Q: What chemical problem does this site on the Hpt domain-containing protein from Pseudomonadota pose?

A: Its helices expose greasy and aromatic side chains among charged ones, so a partner has to cover nonpolar surface without stranding a charge away from water. The structures and binding outcomes here are all model predictions, and experiments might disagree.

Q: The target sequence is: MNNEVLAPMMLNIKRQEMQDRGGVNWLIDLFISELPNYLKELELAIDINDNEELYLAAHKFKGSCSSLGADDLVATCKQLENLAKEEDLAKAAQIIEEIPKKIELLIAAMKQDKIDHPE

The starting binder, a 63-residue minibinder, is: MSLEVSEEDRRLVRIVVKRIRKSPKELTREEIDRVIREVIRKSRSPSDPFLLYDAVQEVVAED

Each step makes substitutions in the parent sequence, the best binder so far. Does changing isoleucine 40 to threonine and tyrosine 53 to leucine strengthen its hold?

A: No, predicted binding weakens. In the parent, Ile40 rests on target Glu34, and Tyr53 on target Met18, Arg21, Trp26 and Leu27. Both replacements offer less nonpolar surface, but the variant has no reliable placement, and their effects cannot be separated.

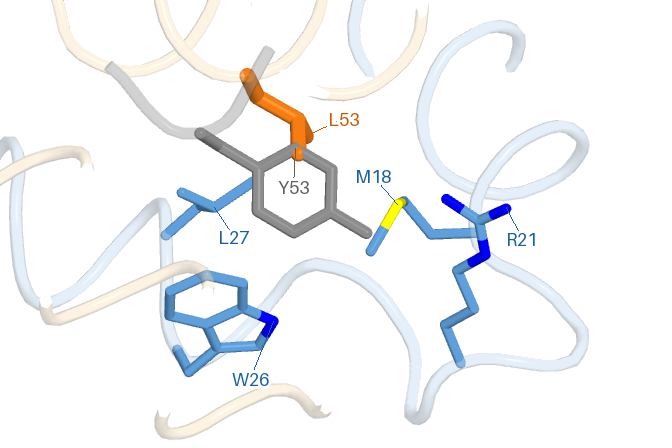
Tyrosine 53 to leucine near target Met18, Arg21, Trp26 and Leu27, with the old side chain gray, the new orange and the target's residues blue. Each close-up shows one of several predicted models, with close polar atoms joined by dashes; the text follows the consensus of the predictions, so the two can differ.

Q: Can isoleucine 20 to valine, with aspartate 33 to glutamate, out-bind the parent?

A: No, the prediction is a tie. Position 20 stays clear of the target. The longer Glu33 lies against target Trp26 and Leu30, which aspartate only grazes, while binder Arg37 shifts from Leu30 to target Glu34. The changes may offset each other.

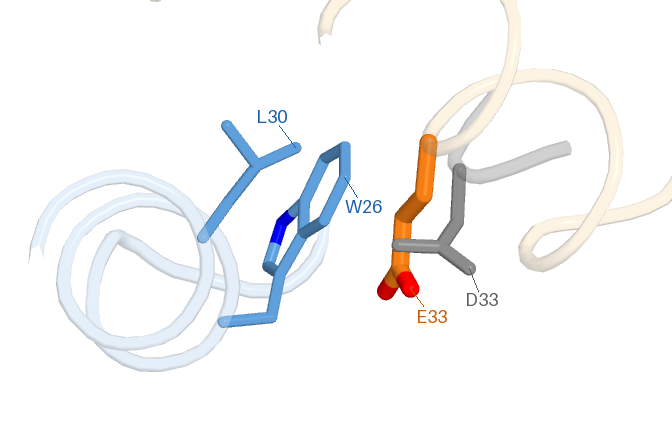
Aspartate 33 to glutamate beside target Trp26 and Leu30.

Q: What is the binding outcome of proline 49 to aspartate?

A: A predicted reduction. Pro49, in the binder's third helix, sits against target Leu30 and Phe31. The variant's position is uncertain, but burying a carboxylate among those greasy residues is probably costly.

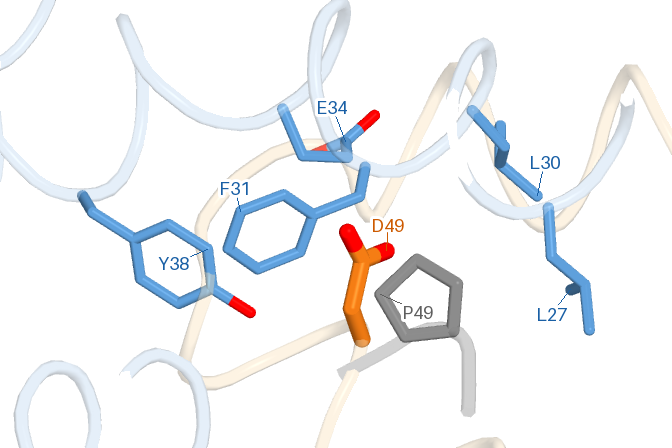
Proline 49 to aspartate, overlaid on the earlier design's pose, near target Leu27, Leu30 and Phe31.

Q: How would you characterise tyrosine 53 to valine?

A: Essentially unchanged binding, as modelled. Valine keeps target Trp26 and Leu27 but gives up Met18 and Arg21, so the ring seems dispensable in this parent. That casts suspicion on the earlier Thr40, though leucine is not valine.

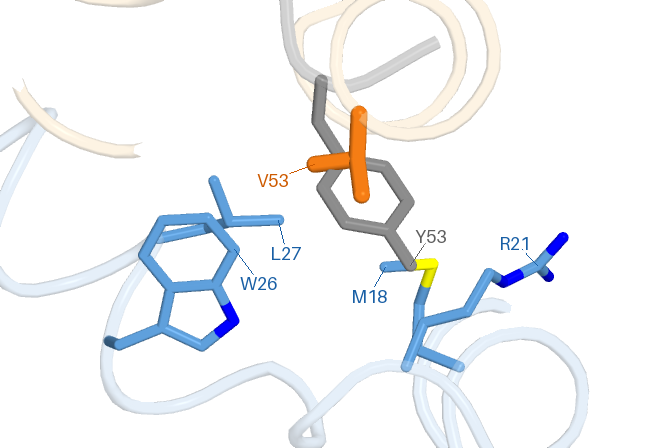
Tyrosine 53 to valine among target Met18, Arg21, Trp26 and Leu27.

Q: Is proline 49 to isoleucine an upgrade?

A: Yes, a predicted upgrade, and it is carried forward. Position 49 trades target Leu30 and Phe31 for Leu27 and Leu68, and binder Tyr53 gains a hydrogen bond to the backbone of target Arg21. A branched hydrocarbon plausibly fills this greasy patch better.

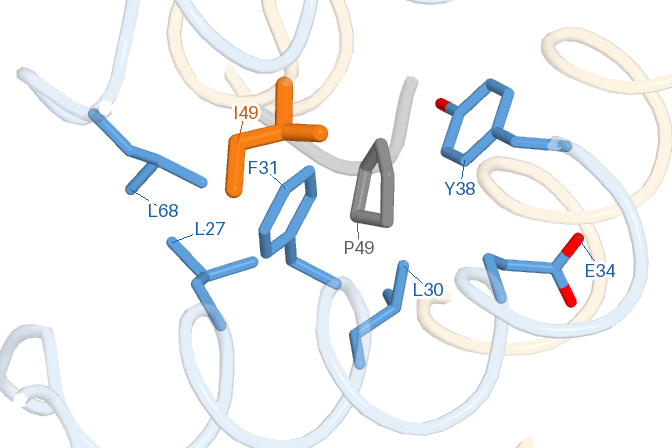
Proline 49 to isoleucine among target Leu27, Leu30, Phe31 and Leu68.

Q: Would arginine 37 to histidine, with phenylalanine 50 to tyrosine, be preferred?

A: No, the parent is expected to bind far better. Its Arg37 leans on target Leu30, and Phe50 nestles among target Lys14, Val24, Leu27 and Leu68. No dependable arrangement emerges for the variant. A hydroxyl may suit that mostly nonpolar pocket poorly, but either substitution could be responsible.

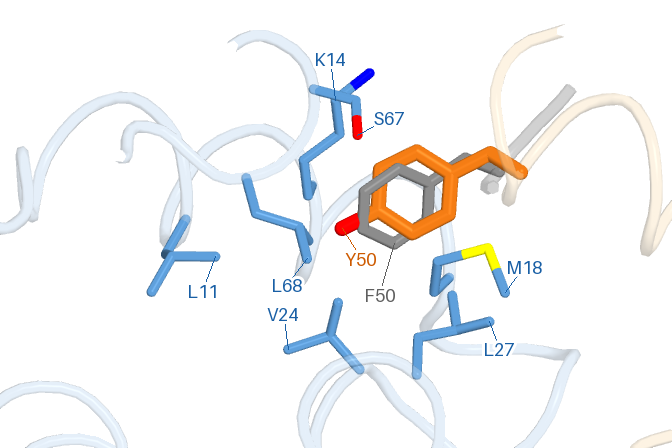
Phenylalanine 50 to tyrosine among target Lys14, Val24, Leu27 and Leu68.

Q: Does arginine 29 to lysine tighten the hold?

A: No, predicted binding stays roughly level. Lysine, in the binder's second helix, still lies along target Trp26 but loses arginine's hydrogen bond to the backbone of target Gly22. That bond apparently adds little.

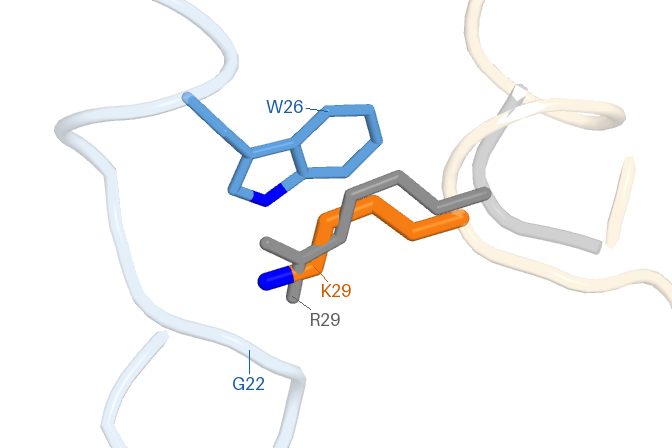
Arginine 29 to lysine beside target Gly22 and Trp26.

Q: Can arginine 37 to glutamine beat the parent?

A: No, it falls short in the prediction. Glutamine keeps target Leu30 and hydrogen-bonds to target Ser33 and Glu34, while binder Asp33 loses its contact with Leu30. The new bonds may not repay losing a positive charge near Glu34.

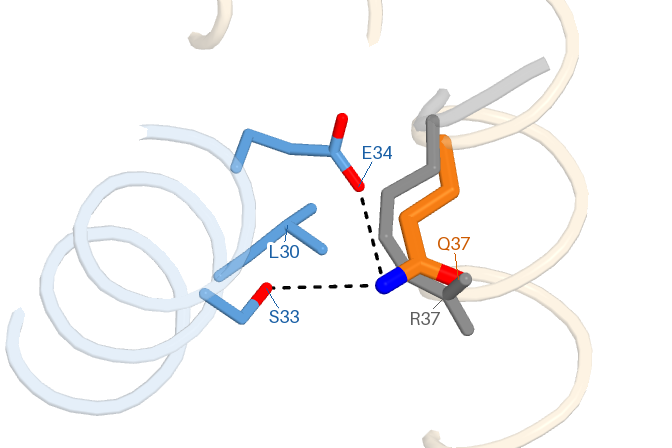
Arginine 37 to glutamine beside target Leu30, Ser33 and Glu34.

Q: What comes of arginine 29 to glutamate?

A: A large predicted reduction. Arginine touches target Trp26 and bonds to the Gly22 backbone, whereas this variant cannot be placed with any certainty. Charge reversal may be unwelcome in this particular parent.

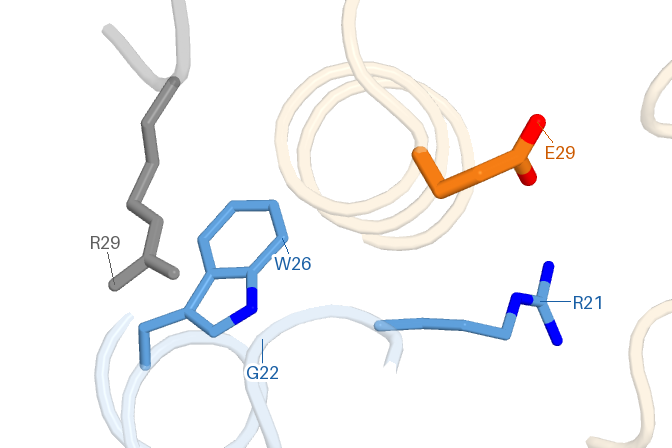
Arginine 29 to glutamate, overlaid on the earlier design's pose, near target Arg21, Gly22 and Trp26.

Q: Characterise the outcome of aspartate 48 to serine.

A: Improved binding is predicted, and Ser48 joins the parent sequence. This loop residue goes from resting on target Ser67 to just brushing it, and binder Arg29 loses its bond to Gly22. Those losses do not explain a gain; perhaps removing a charge beside the greasy patch helps.

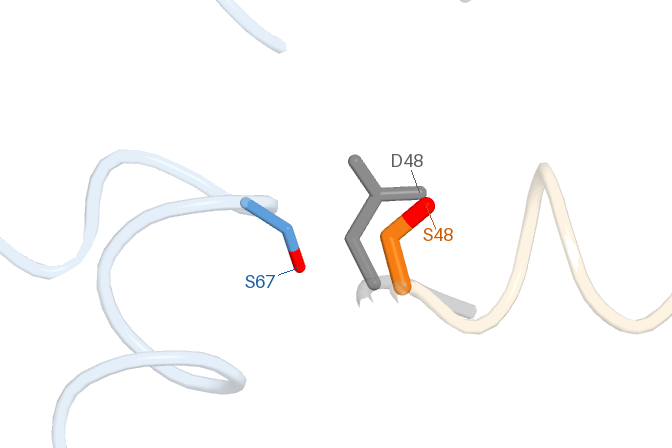
Aspartate 48 to serine beside target Ser67.

Q: Is arginine 44 to tyrosine a step up?

A: No, it is a steep predicted downgrade. Arg44, in the same loop, forms a salt bridge with target Glu53; tyrosine settles on target Leu56 instead. Binder Ser45 gains a hydrogen bond to target His59, but binder Ser43 loses its backbone bond to target Lys60. The lost charge pairing may matter.

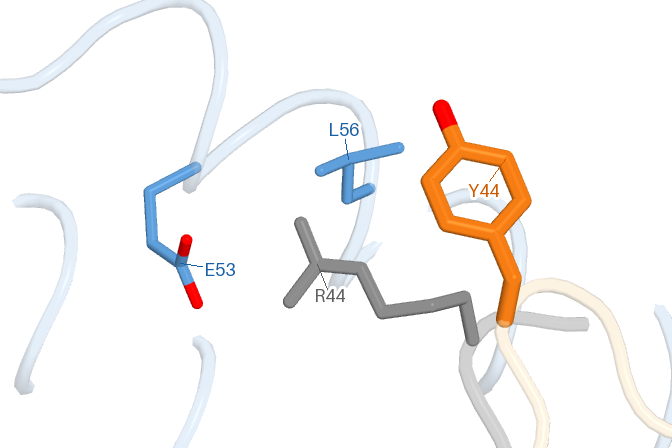
Arginine 44 to tyrosine near target Glu53 and Leu56.

Q: Would leucine 3 to glutamate engage the target better?

A: No, the parent binds better in the model. Neither side chain, near the binder's amino terminus, touches the target consistently, so the contacts leave this unexplained.

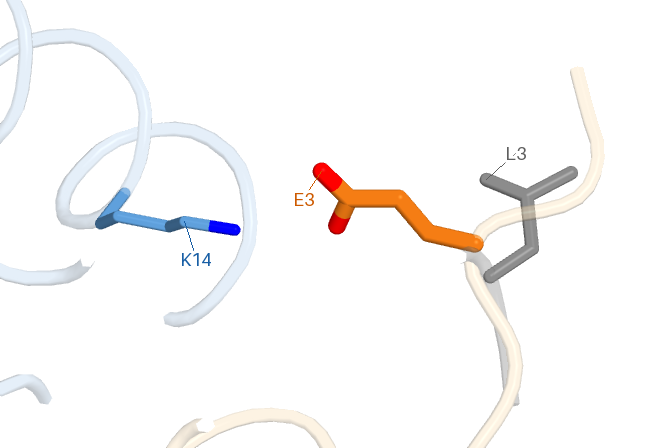
Leucine 3 to glutamate, with target Lys14.

Q: Does serine 47 to alanine strengthen binding?

A: No, computed binding hardly moves. Neither residue makes a lasting contact from this loop position. Binder Arg29 regains its bond to target Gly22, again with little apparent effect.

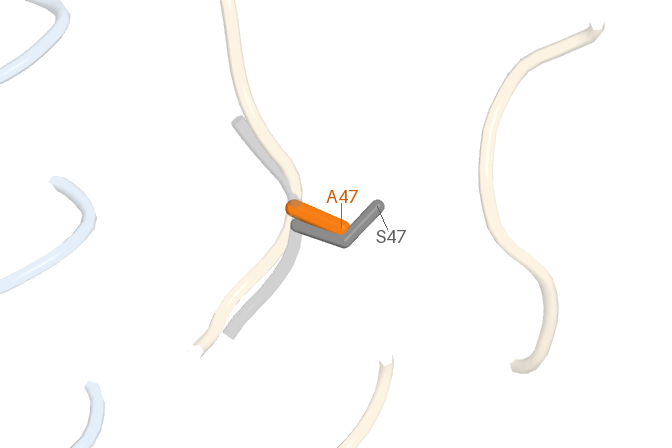
Serine 47 to alanine, with no target residue close enough to draw.

Q: Can arginine 29 to glutamine, with arginine 44 to histidine, outdo the parent?

A: No, it is predicted to fall far short. Gln29 keeps target Trp26, which binder Asp33 now also touches. His44 gives up the bridge to target Glu53 and only skims Lys60. The tyrosine result makes position 44 the likelier cause, without proving it.

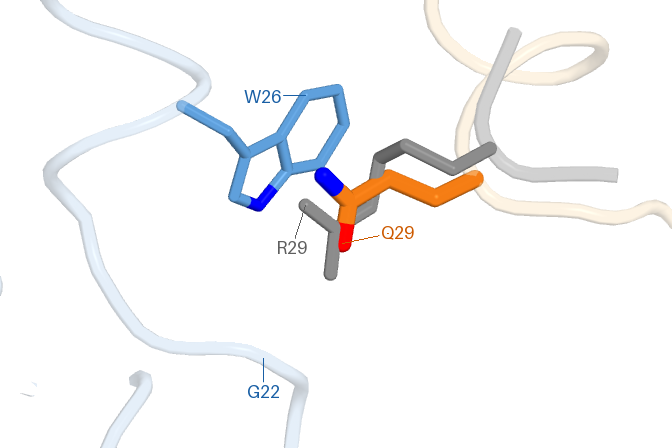
Arginine 29 to glutamine beside target Gly22 and Trp26.

Q: What is the outcome of isoleucine 36 to aspartate?

A: A large drop in predicted binding. Ile36 covers target Leu30 from the second helix, and the variant finds no convincing fit. Aspartate probably pays to shed water without gaining a polar partner.

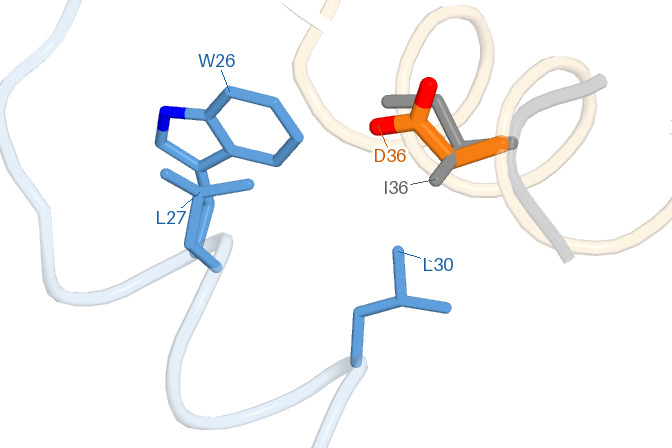
Isoleucine 36 to aspartate near target Trp26, Leu27 and Leu30.

Q: And how would you describe isoleucine 49 to histidine?

A: Severely impaired binding, as predicted. Isoleucine fits against target Leu27 and Leu68; with histidine, the arrangement is unresolved. Alongside the aspartate result, this suggests that the patch disfavors polar side chains.

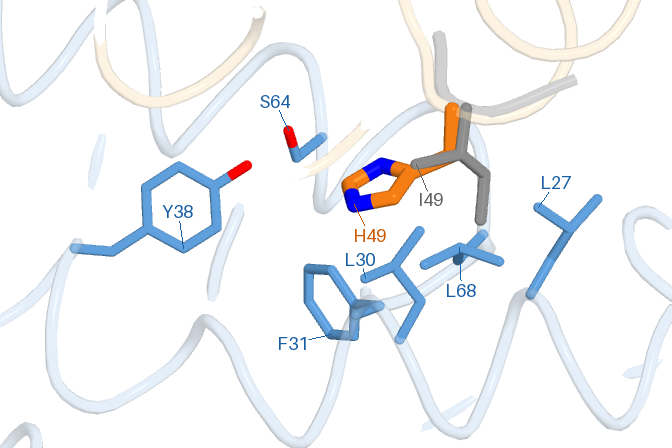
Isoleucine 49 to histidine among target Leu27, Leu30, Phe31 and Leu68.

Q: Is arginine 29 to glutamate, with proline 46 to serine, an upgrade?

A: No, it is a sideways move in the prediction. Glu29 stays against target Trp26 and adds a hydrogen bond to it, while position 46 moves from target Lys60 to His59. Glutamate's earlier penalty thus seems to depend on context: Ser46, the inherited Ser48, or both could make the difference.

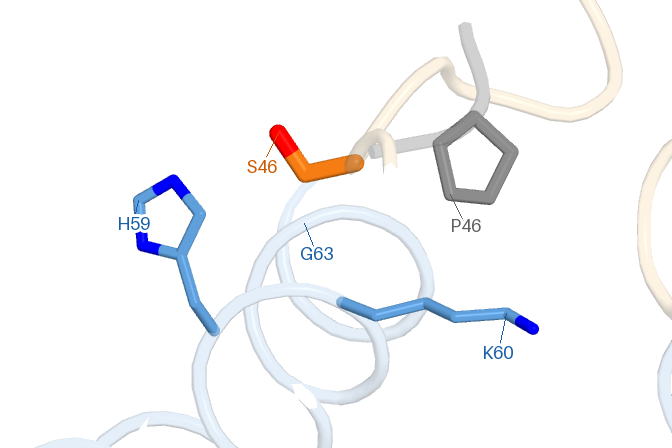
Proline 46 to serine near target His59, Lys60 and Gly63.

Q: Would arginine 44 to aspartate be preferred?

A: No, the parent is expected to bind much better. Aspartate loses the bridge to target Glu53 and scarcely reaches Leu56 and Lys60, although binder Ser45 bonds to target His59. All the replacements here remove a long, positive side chain, which may be their shared cost.

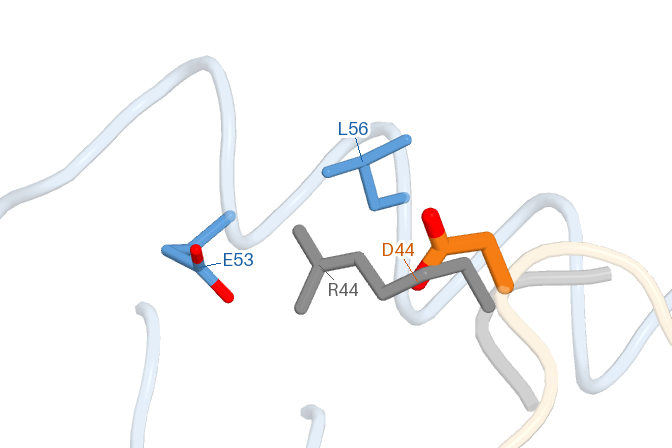
Arginine 44 to aspartate near target Glu53 and Leu56.

Q: Does aspartate 33 to arginine, with glutamine 57 to glutamate, strengthen the hold?

A: Yes, predicted binding strengthens, and both are kept. Arg33 spans target Trp26 and Leu30, where aspartate meets only Leu30. Position 57, previously without a steady partner, forms a salt bridge with target Arg21. Either could supply the gain. Binder Ile49 swaps target Leu68 for Phe31, and binder Arg37 loses a hydrogen bond to target Ser33. Binder Arg44 also loses its bridge to Glu53, so that bridge may not fully explain arginine's value.

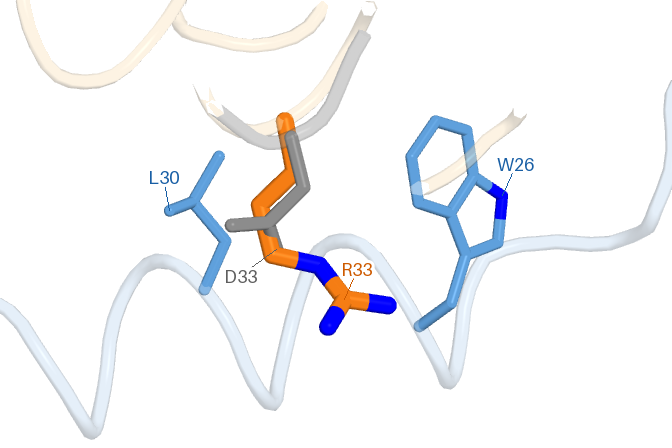
Aspartate 33 to arginine beside target Trp26 and Leu30.

Q: Which design is best overall?

A: The one carrying Arg33, Ser48, Ile49 and Glu57. It has a confidently modelled interface and is predicted to bind far better than the start.

Its sequence is: MSLEVSEEDRRLVRIVVKRIRKSPKELTREEIRRVIREVIRKSRSPSSIFLLYDAVEEVVAED

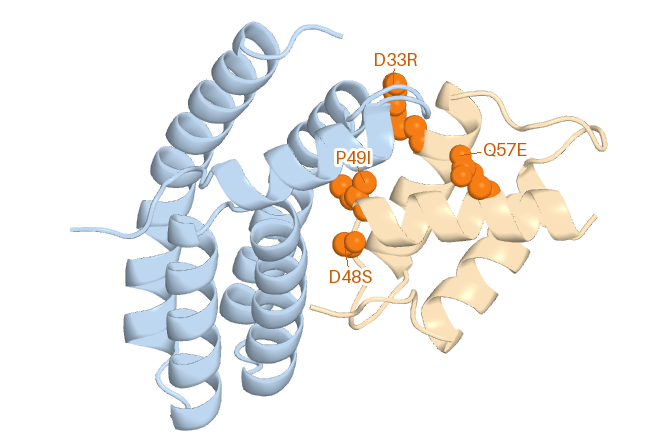
The whole final complex, with the target pale blue, the binder pale orange and side chains that differ from the start as orange spheres.

Q: What does this target want from a binder?

A: The predictions favor a nonpolar center: binder Ile49 and Phe50 against the patch around target Leu27, and Ile36 over target Leu30. Binder Arg29, Ile32, Arg33 and Tyr53 surround target Trp26, though lysine at 29 and valine at 53 are each tolerated in earlier parents.

Around that center, they favor complementary charges: binder Arg37 and Arg41 pair with target Glu34, and binder Asp54 and Glu57 with target Arg21. The binder's backbone at 40, 41 and 43 bonds to target Lys60, and the loop does better with serine than aspartate at 48.

The predictions argue against polar or charged side chains at 36 and 49, against replacing Arg37 or Arg44, and against assuming that an extra hydrogen bond improves predicted binding.